Mutating an antibody Fv against a Sinorhizobium DUF982 protein

The target is a DUF982 domain-containing protein from Sinorhizobium, and its residues carry no prefix: MSAGPWSECVVVRSGDGTLVFVSTTSEALAMLQEAWPRRKGPAYHAAVSACEEVLSGHLAPYVARIAFLDASREAGIAVAP

The starting antibody Fv is numbered sequentially along its heavy (H:) and light (L:) chains: VH: QVQLVQSGAEVKKPGASVKVSCKASGYTFTDYAMHWVRQAPGQGLEWIGYIIIGYDYIYYNQKFKNRVTMTRDTSTSTAYMELSRLRSEDTAVYYCARGLPFSSPSYRAMDIWGQGTTLTVSS VL: DIQMTQSPSSLSASVGDRVTITCKASQSLIFRGTNKLNWYQQKPGKAPKLLIYAASSLQSGVPSRFSGSGSGTDFTLTISPVQAEDFATYYCQQSVSKTLTFGAGTKLELK

Here is the predicted structure of the unmutated complex.
């Protein structure tokens, strides 16, 4: 159900400056839906779509990880990788 | 002017293989999925599978899984579908079709279609 | 695989008529609150053309006389008023499962 853990986590910076280690598709989707910066572009929407498709069993978890990383970079909150 | 241009008609014998090309132009190839759909004479539409170009993620309809290979060349913006061990019932028009942007929750709706490639399989 | 049943298989109409075509799925097409149901038009010798996605969203460039409705397992494409250029075969397609499937088609013939 959580579709993961991913083989490698994605580290992002939350609004209070805290580092958040994201290692499952469920965690990624929750962050996208509940704790994402105001500016939401194409990579954000691709990440939501990918996470939901992975959780329904339509896509492999690595797709959600790549899409989430791209969204994190678009939002300017990606720390690692 | 977004378009998909497919390779020309093919005539094959049973047991042979065919490889159909689909050249995309007018859009960012890697932002979309490419689907393959066929239509036998006088029949409806049958989905063969897709490739999400940017992620190189492929899923085949189970019916074709053993005989179909989908690939893409991002340097030429071209998708390919190869069907092996052909039978007379593989006679059909084969379409490539672009999905809506992957960023869309409706990305598996197919908005731009190639002109079709007619395959005839006969002894 | 999800079975898609279209009805009727064919029908005739005059220019100006209101036409409805139905599509029934063997299981719900709702995913994340969205109906994953698309409608296509195909004229003889031509590739299909997307009309409606997500059950009711009109594709860009498609005339507003086309509309989609329904939810879950039961969907309807409505053409009102029918024009001469609407003679074609119409297909529904689900995109909720891993394997995408089309209905068998509904042929609209102009009287």
């Amino acid at each position: 159900m959580s579709a993961g853990p991913w083989s490698e986590c994605v580290v992002v910076r939350s609004g209070d400056g805290t580092l958040v280690f994201v290692s499952t598709t469920s965690e990624a989707l929750a962050m996208l839906q509940e704790a994402w910066p105001r500016r939401k572009g194409p990579a954000y929407h691709a990440a939501v779509s990918a996470c939901e498709e992975v959780l329904s069993g339509h896509l492999a978890p690595y797709v959600a990880r790549i899409a989430f990383l791209d969204a994190s970079r678009e939002a300017g909150i990606a720390v690692a990788p | 002017q977004v378009q998909l241009v497919q390779s020309g008609a093919e005539v094959k014998k049973p047991g042979a293989s065919v490889k159909v090309s689909c050249k995309a132009s007018g859009y960012t190839f890697t932002d979309y999925a490419m689907h393959w759909v066929r239509q036998a004479p006088g029949q409806g539409l049958e989905w063969i599978g897709y490739i999400i170009i940017g992620y190189d993620y492929i899923y085949y309809n189970q019916k074709f899984k053993n005989r179909v290979t989908m690939t893409r060349d991002t340097s030429t913006s071209t998708a390919y579908m190869e069907l092996s061990r052909l039978r007379s019932e593989d006679t059909a028009v084969y379409y490539c079709a672009r999905g809506l942007p992957f960023s869309s929750p409706s990305y598996r709706a197919m908005d731009i279609w190639g002109q079709g490639t007619t395959l005839t399989v006969s002894s | 695989d999800i079975q898609m049943t279209q009805s009727p298989s064919s029908l005739s109409a005059s220019v100006g008529d209101r036409v409805t075509i139905t599509c029934k799925a063997s299981q719900s097409l709702i995913f994340r609150g969205t109906n994953k149901l698309n409608w296509y038009q195909q004229k003889p010798g031509k590739a299909p053309k997307l009309l409606i996605y997500a059950a009711s969203s009109l594709q860009s460039g498609v005339p507003s006389r086309f509309s989609g409705s329904g939810s879950g397992t039961d969907f309807t494409l409505t053409i009102s008023p029918v024009q001469a250029e609407d003679f074609a075969t119409y297909y529904c397609q689900q995109s909720v499962s891993k394997t995408l499937t089309f209905g068998a088609g509904t042929k609209l013939e102009l009287k």

All structures and outcomes here are computed predictions, untested by experiment.

What would you expect from H:Y57L/L:R32H? In the starting design, our template, H:Tyr57 in CDR-H2 hydrogen-bonds to the His58 backbone and lies against Leu59, Ala60, Tyr62 and Val63, while L:Arg32 in CDR-L1 forms a salt bridge with Glu52. Expect much weaker binding. Neither new residue can be placed reliably. Leucine lacks the hydroxyl and histidine is mostly uncharged, so either could be responsible.

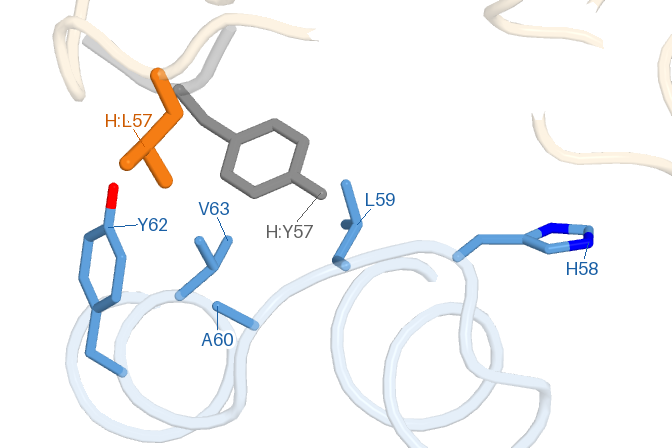
H:Y57L is overlaid on the template's pose, with the old side chain gray, the new one orange, and target residues His58, Leu59, Ala60, Tyr62 and Val63 blue. These views use one predicted model apiece and draw its polar contacts as dashes; the text counts only contacts that most of the models share.

Does H:M110L/L:R32F compromise binding relative to the template? H:Met110 in CDR-H3 has no consistent target contact, whereas L:Arg32 pairs with Glu52. Yes, predicted binding falls sharply. The new contacts are uncertain. An uncharged ring facing a glutamate is the likelier cause, though an indirect effect of H:Leu110 remains possible.

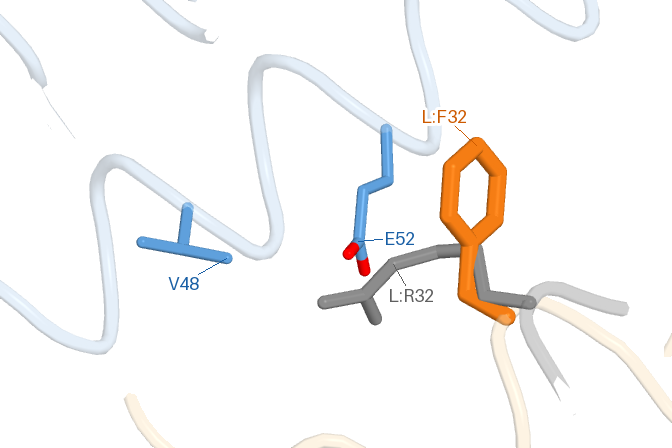
L:R32F is shown with Val48 and Glu52.

What is the likely effect of H:S103D/L:R32F? H:Ser103 in CDR-H3 rests against the helical residues His45 and Ala46, and L:Arg32 meets Glu52. A large loss of binding is likely. No dependable pose emerges. Besides removing the arginine's charge, this mutant may force an aspartate to shed water, but the two costs cannot be separated.

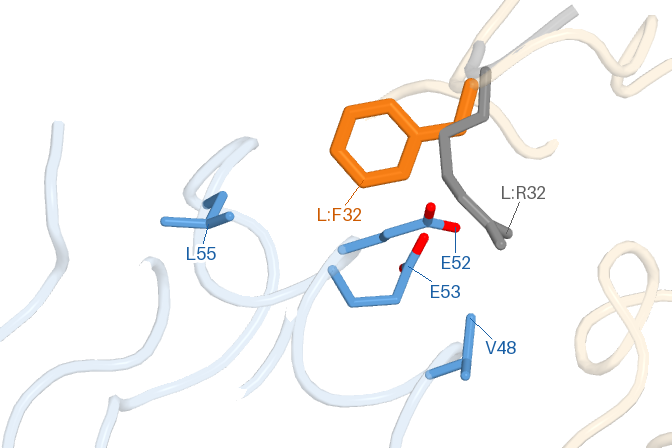
L:R32F is overlaid on the template's pose beside Val48, Glu52, Glu53 and Leu55.

How would you characterise the binding of H:R108Y/L:K98P? H:Arg108 in CDR-H3 hydrogen-bonds to His58, while L:Lys98 in CDR-L3 lies along His58 and hydrogen-bonds to the Gly57 backbone. Predicted binding is severely impaired. The complex is poorly defined, perhaps because two partners of the same target loop change at once.

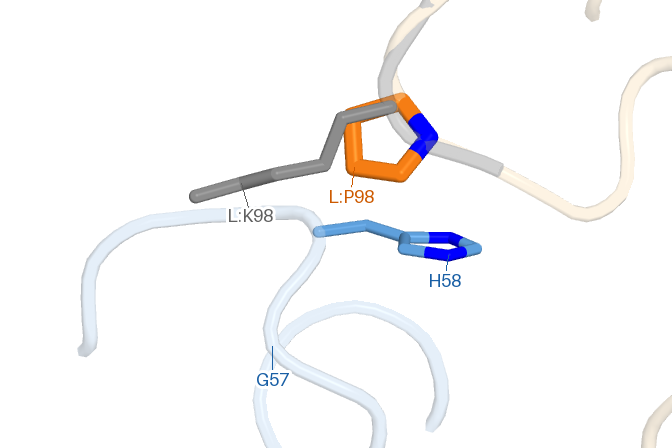
L:K98P from this double mutant is overlaid on the template's pose beside Gly57 and His58.

Would L:K98P alone, replacing the lysine that touches Gly57 and His58, hurt the binder's grip? Yes, it greatly weakens predicted binding. The pose is uncertain even with H:Arg108 intact. Proline cannot donate a hydrogen bond and also constrains the backbone, either of which could matter.

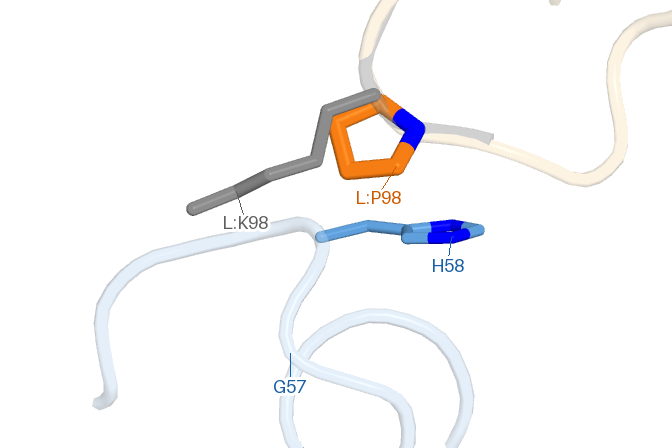
The single mutation L:K98P is overlaid on the template's pose beside Gly57 and His58.

What would you expect if L:R32S alone replaced the arginine paired with Glu52? Expect far weaker binding. The serine's contacts cannot be assigned with confidence. A short, neutral side chain probably lacks both the reach and the charge that suit this acidic part of the target.

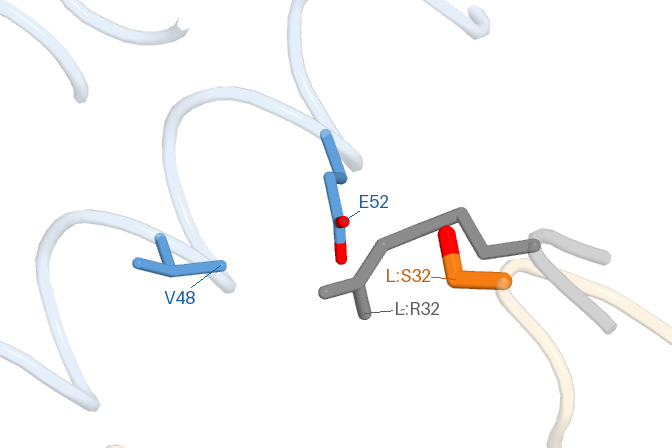
L:R32S is shown with Val48 and Glu52.

Does H:Y55N/L:R32K compromise binding? H:Tyr55 in CDR-H2 covers Val63, Ile66 and Ala67 on a target helix, and L:Arg32 bridges to Glu52. Yes, the prediction is much worse. It offers no trustworthy contacts. Polar asparagine seems a poor cover for a hydrophobic patch, and lysine keeps the charge without arginine's forked hydrogen-bonding group, but neither is tested alone.

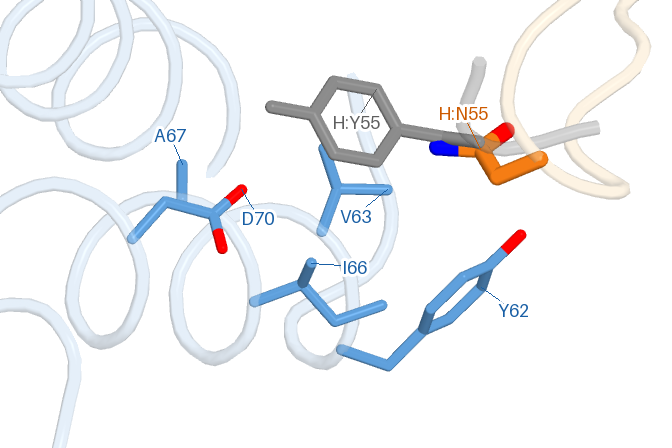
H:Y55N is overlaid on the template's pose beside Tyr62, Val63, Ile66, Ala67 and Asp70.

What is the likely effect of H:Y55L/L:K98D? H:Tyr55 contacts Val63, Ile66 and Ala67, and L:Lys98 contacts Gly57 and His58. A steep drop in binding is predicted. The binder's placement is unclear. Aspartate cannot ordinarily donate a hydrogen bond to a backbone carbonyl, and leucine offers less surface than tyrosine, so both may contribute.

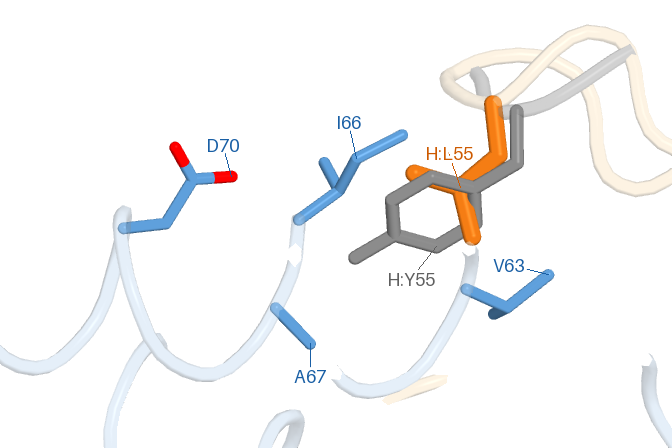
H:Y55L from this double mutant is shown with Val63, Ile66, Ala67 and Asp70.

How would you characterise H:S103K/L:K98L? The serine sits against His45 and Ala46, and the lysine against Gly57 and His58. Modelled binding is heavily impaired. No reliable arrangement is found. Leucine has no polar tip to offer Gly57, while H:Lys103 might crowd the helix.

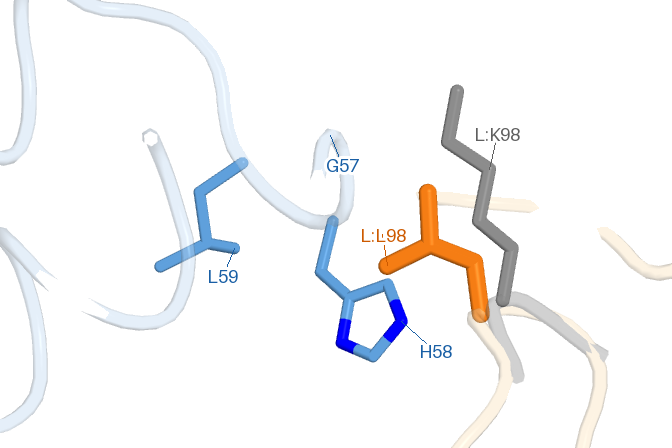
L:K98L is overlaid on the template's pose beside Gly57, His58 and Leu59.

Would L:K98H, which puts a polar ring in place of the lysine bonded to Gly57, hurt the grip? Yes, predicted binding is far weaker. The histidine's position is unresolved. Since histidine can donate hydrogen bonds, lysine's length or positive charge probably matters, which also fits the proline, aspartate and leucine mutants.

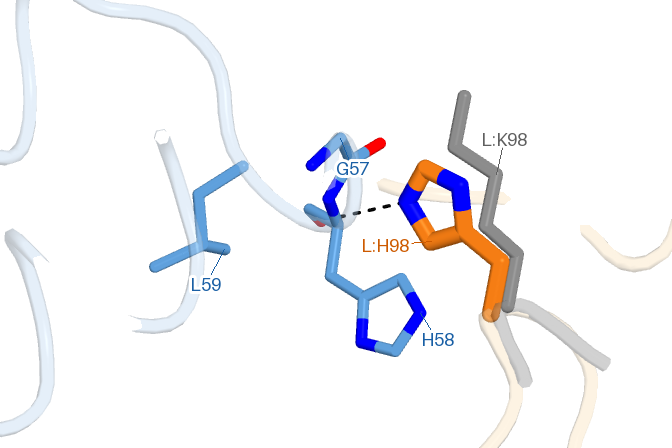
L:K98H is shown with Gly57, His58 and Leu59.

What would you expect from H:Y55L alone, at the tyrosine covering Val63, Ile66 and Ala67? Expect much weaker binding. The leucine has no dependable placement. Taken with the asparagine mutant, this suggests that the patch favors a broad aromatic side chain and that hydrophobicity is not enough.

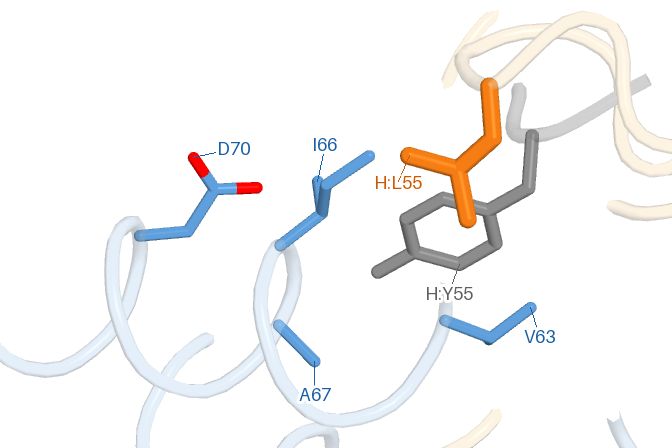
The single mutation H:Y55L is shown with Val63, Ile66, Ala67 and Asp70.

Does H:F102Y/L:V96S compromise binding? H:Phe102 in CDR-H3 nestles against Ala46, Ala50 and Leu59, and L:Val96 in CDR-L3 hydrogen-bonds to His58 through its own backbone. Yes, predicted binding falls, though less steeply than in the preceding mutants. The new contacts are uncertain. The added hydroxyl may sit badly among nonpolar residues, or serine may loosen the light-chain loop.

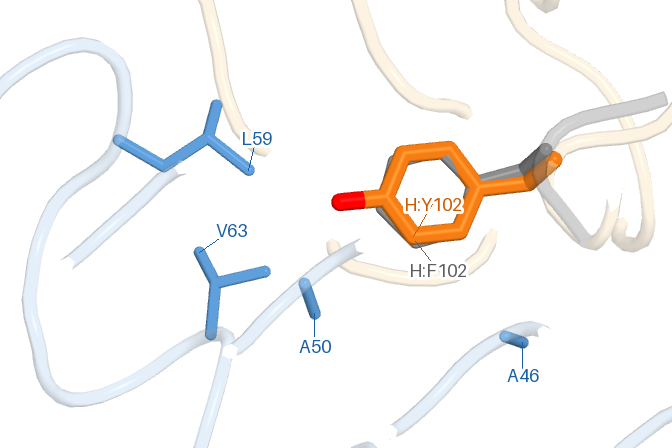
H:F102Y is shown with Ala46, Ala50, Leu59 and Val63.

What is the likely effect of H:Y50W/H:S104M? H:Tyr50 in CDR-H2 only grazes Leu59, and H:Ser104 in CDR-H3 only brushes Ser49. A large loss of binding is likely. The model settles on no convincing pose. Such faint original contacts do not explain the loss, although the larger side chains may lack room.

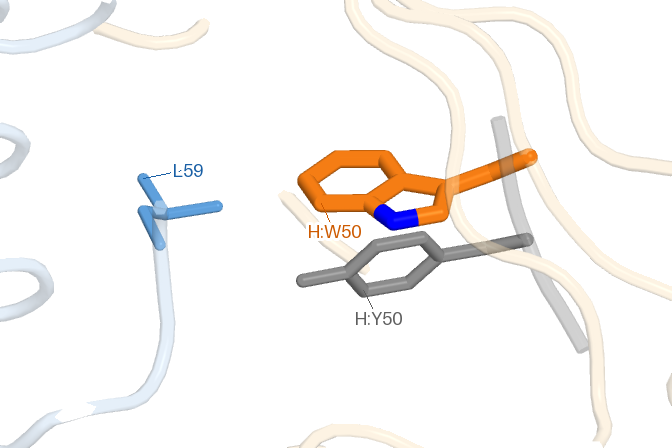
H:Y50W is shown with Leu59.

How would you characterise H:Y57L/H:S103Y? H:Tyr57 engages His58, Leu59, Ala60, Tyr62 and Val63, and H:Ser103 adjoins His45 and Ala46. Predicted binding is greatly impaired, so the starting design remains the template. Neither replacement is placed securely. Both mutants containing H:Y57L fare badly, which suggests that the tyrosine matters, but each carries a second mutation.

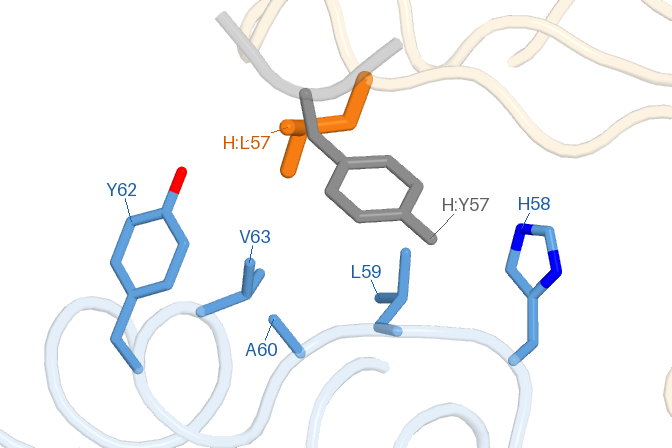
H:Y57L is shown with His58, Leu59, Ala60, Tyr62 and Val63.

Would L:F31L hurt the grip? L:Phe31 in CDR-L1 leans on Ser56. No, it improves predicted binding, and this mutant becomes the template. The leucine only skims Glu53, Ser56 and His58, but neighboring L:Arg32 gains a salt bridge with Glu53 and a hydrogen bond to Ser56. Removing the ring probably gives the arginine better access to these polar partners.

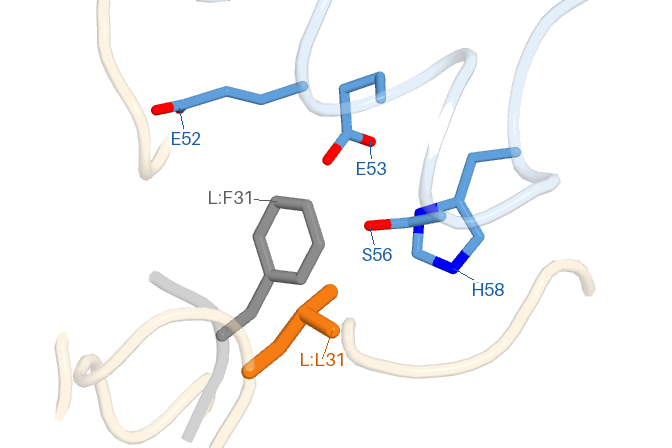
L:F31L is shown with Glu52, Glu53, Ser56 and His58.

What would you expect from adding H:G54R/H:Y107F to this template? H:Gly54 in CDR-H2 makes no lasting contact, while H:Tyr107 in CDR-H3 lies against Glu53 and hydrogen-bonds to it. Expect stronger binding, and both mutations join the template. H:Arg54 just reaches Asp70, H:Phe107 stays against Glu53 without the hydrogen bond, and H:Arg108 gains a salt bridge with Glu53. Losing the hydroxyl may free the glutamate for a charged partner, and H:Arg54 may add some attraction, but neither mutation can be credited alone.

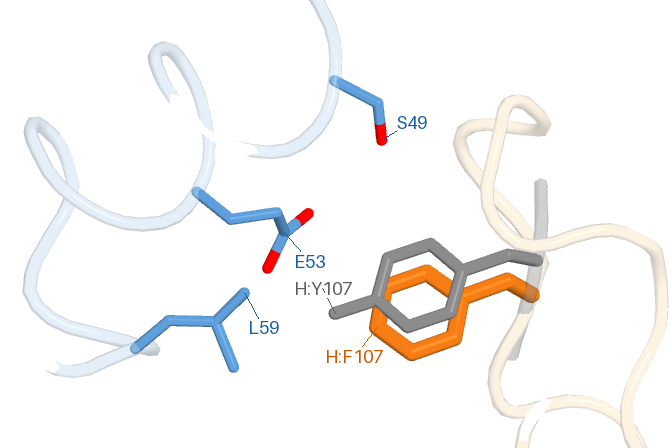
H:Y107F is shown with Ser49, Glu53 and Leu59.

Does H:D56F/H:P105G compromise binding relative to the updated template? H:Asp56 in CDR-H2 has only a glancing contact with Tyr62, and H:Pro105 in CDR-H3 has no regular target partner. No, predicted binding improves, and both mutations are kept. H:Phe56 hydrogen-bonds to Tyr62 through its backbone, and H:Gly105 lightly touches Ser49. The backbone of H:Ser103 gains a hydrogen bond to Ser49, while H:Phe107 no longer rests on Glu53. Because the new bonds use the binder's backbone, the loops may be settling differently, though each mutation's share is unknown.

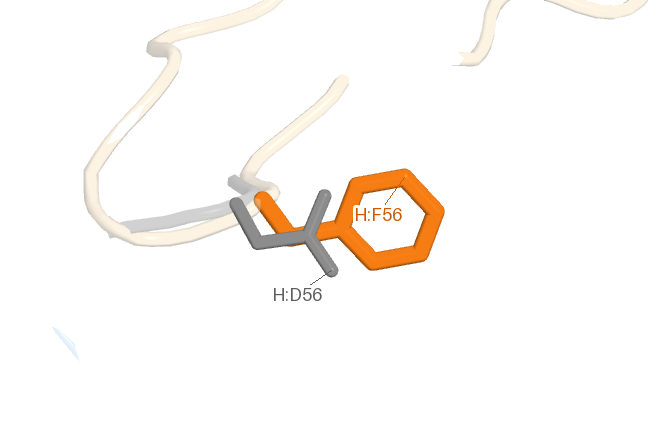
H:D56F is shown with no target residue near enough to be drawn.

The best design carries H:G54R/H:D56F/H:P105G/H:Y107F/L:F31L and is predicted to bind far better than the start: VH: QVQLVQSGAEVKKPGASVKVSCKASGYTFTDYAMHWVRQAPGQGLEWIGYIIIRYFYIYYNQKFKNRVTMTRDTSTSTAYMELSRLRSEDTAVYYCARGLPFSSGSFRAMDIWGQGTTLTVSS VL: DIQMTQSPSSLSASVGDRVTITCKASQSLILRGTNKLNWYQQKPGKAPKLLIYAASSLQSGVPSRFSGSGSGTDFTLTISPVQAEDFATYYCQQSVSKTLTFGAGTKLELK

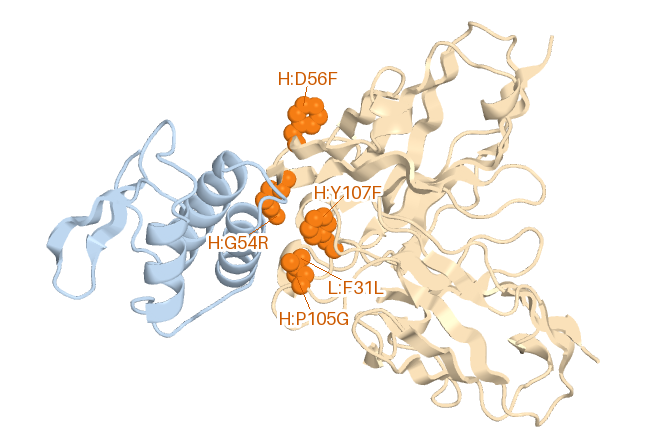
The whole final complex shows the target in pale blue, the binder in pale orange, and the side chains that differ from the start as orange spheres.

On this target, the predictions favor aromatic side chains over the nonpolar surfaces: H:Tyr55 on Val63, Ile66 and Ala67, H:Tyr57 across Leu59, Ala60, Tyr62 and Val63, and H:Phe102 on Ala46, Ala50 and Leu59, with H:Ile52 also covering Leu59. They favor long, positive side chains at the polar sites. L:Arg32 lies along Glu52 and bonds to Glu53 and Ser56, H:Arg108 also pairs with Glu53, and L:Lys98 reaches the Gly57 backbone. Single mutants support keeping H:Tyr55, L:Arg32 and L:Lys98, while the case for the others rests on contacts or double mutants.

Around these anchors, the predictions favor leucine over phenylalanine at L:31, H:Arg54 together with H:Phe107, and H:Phe56 together with H:Gly105, in loops whose backbones can hydrogen-bond to Ser49, His58 and Tyr62. They argue against shrinking the aromatic anchors or replacing the basic ones with shorter, neutral or acidic residues and, less certainly, against adding bulk at H:50, H:102, H:103 or H:104.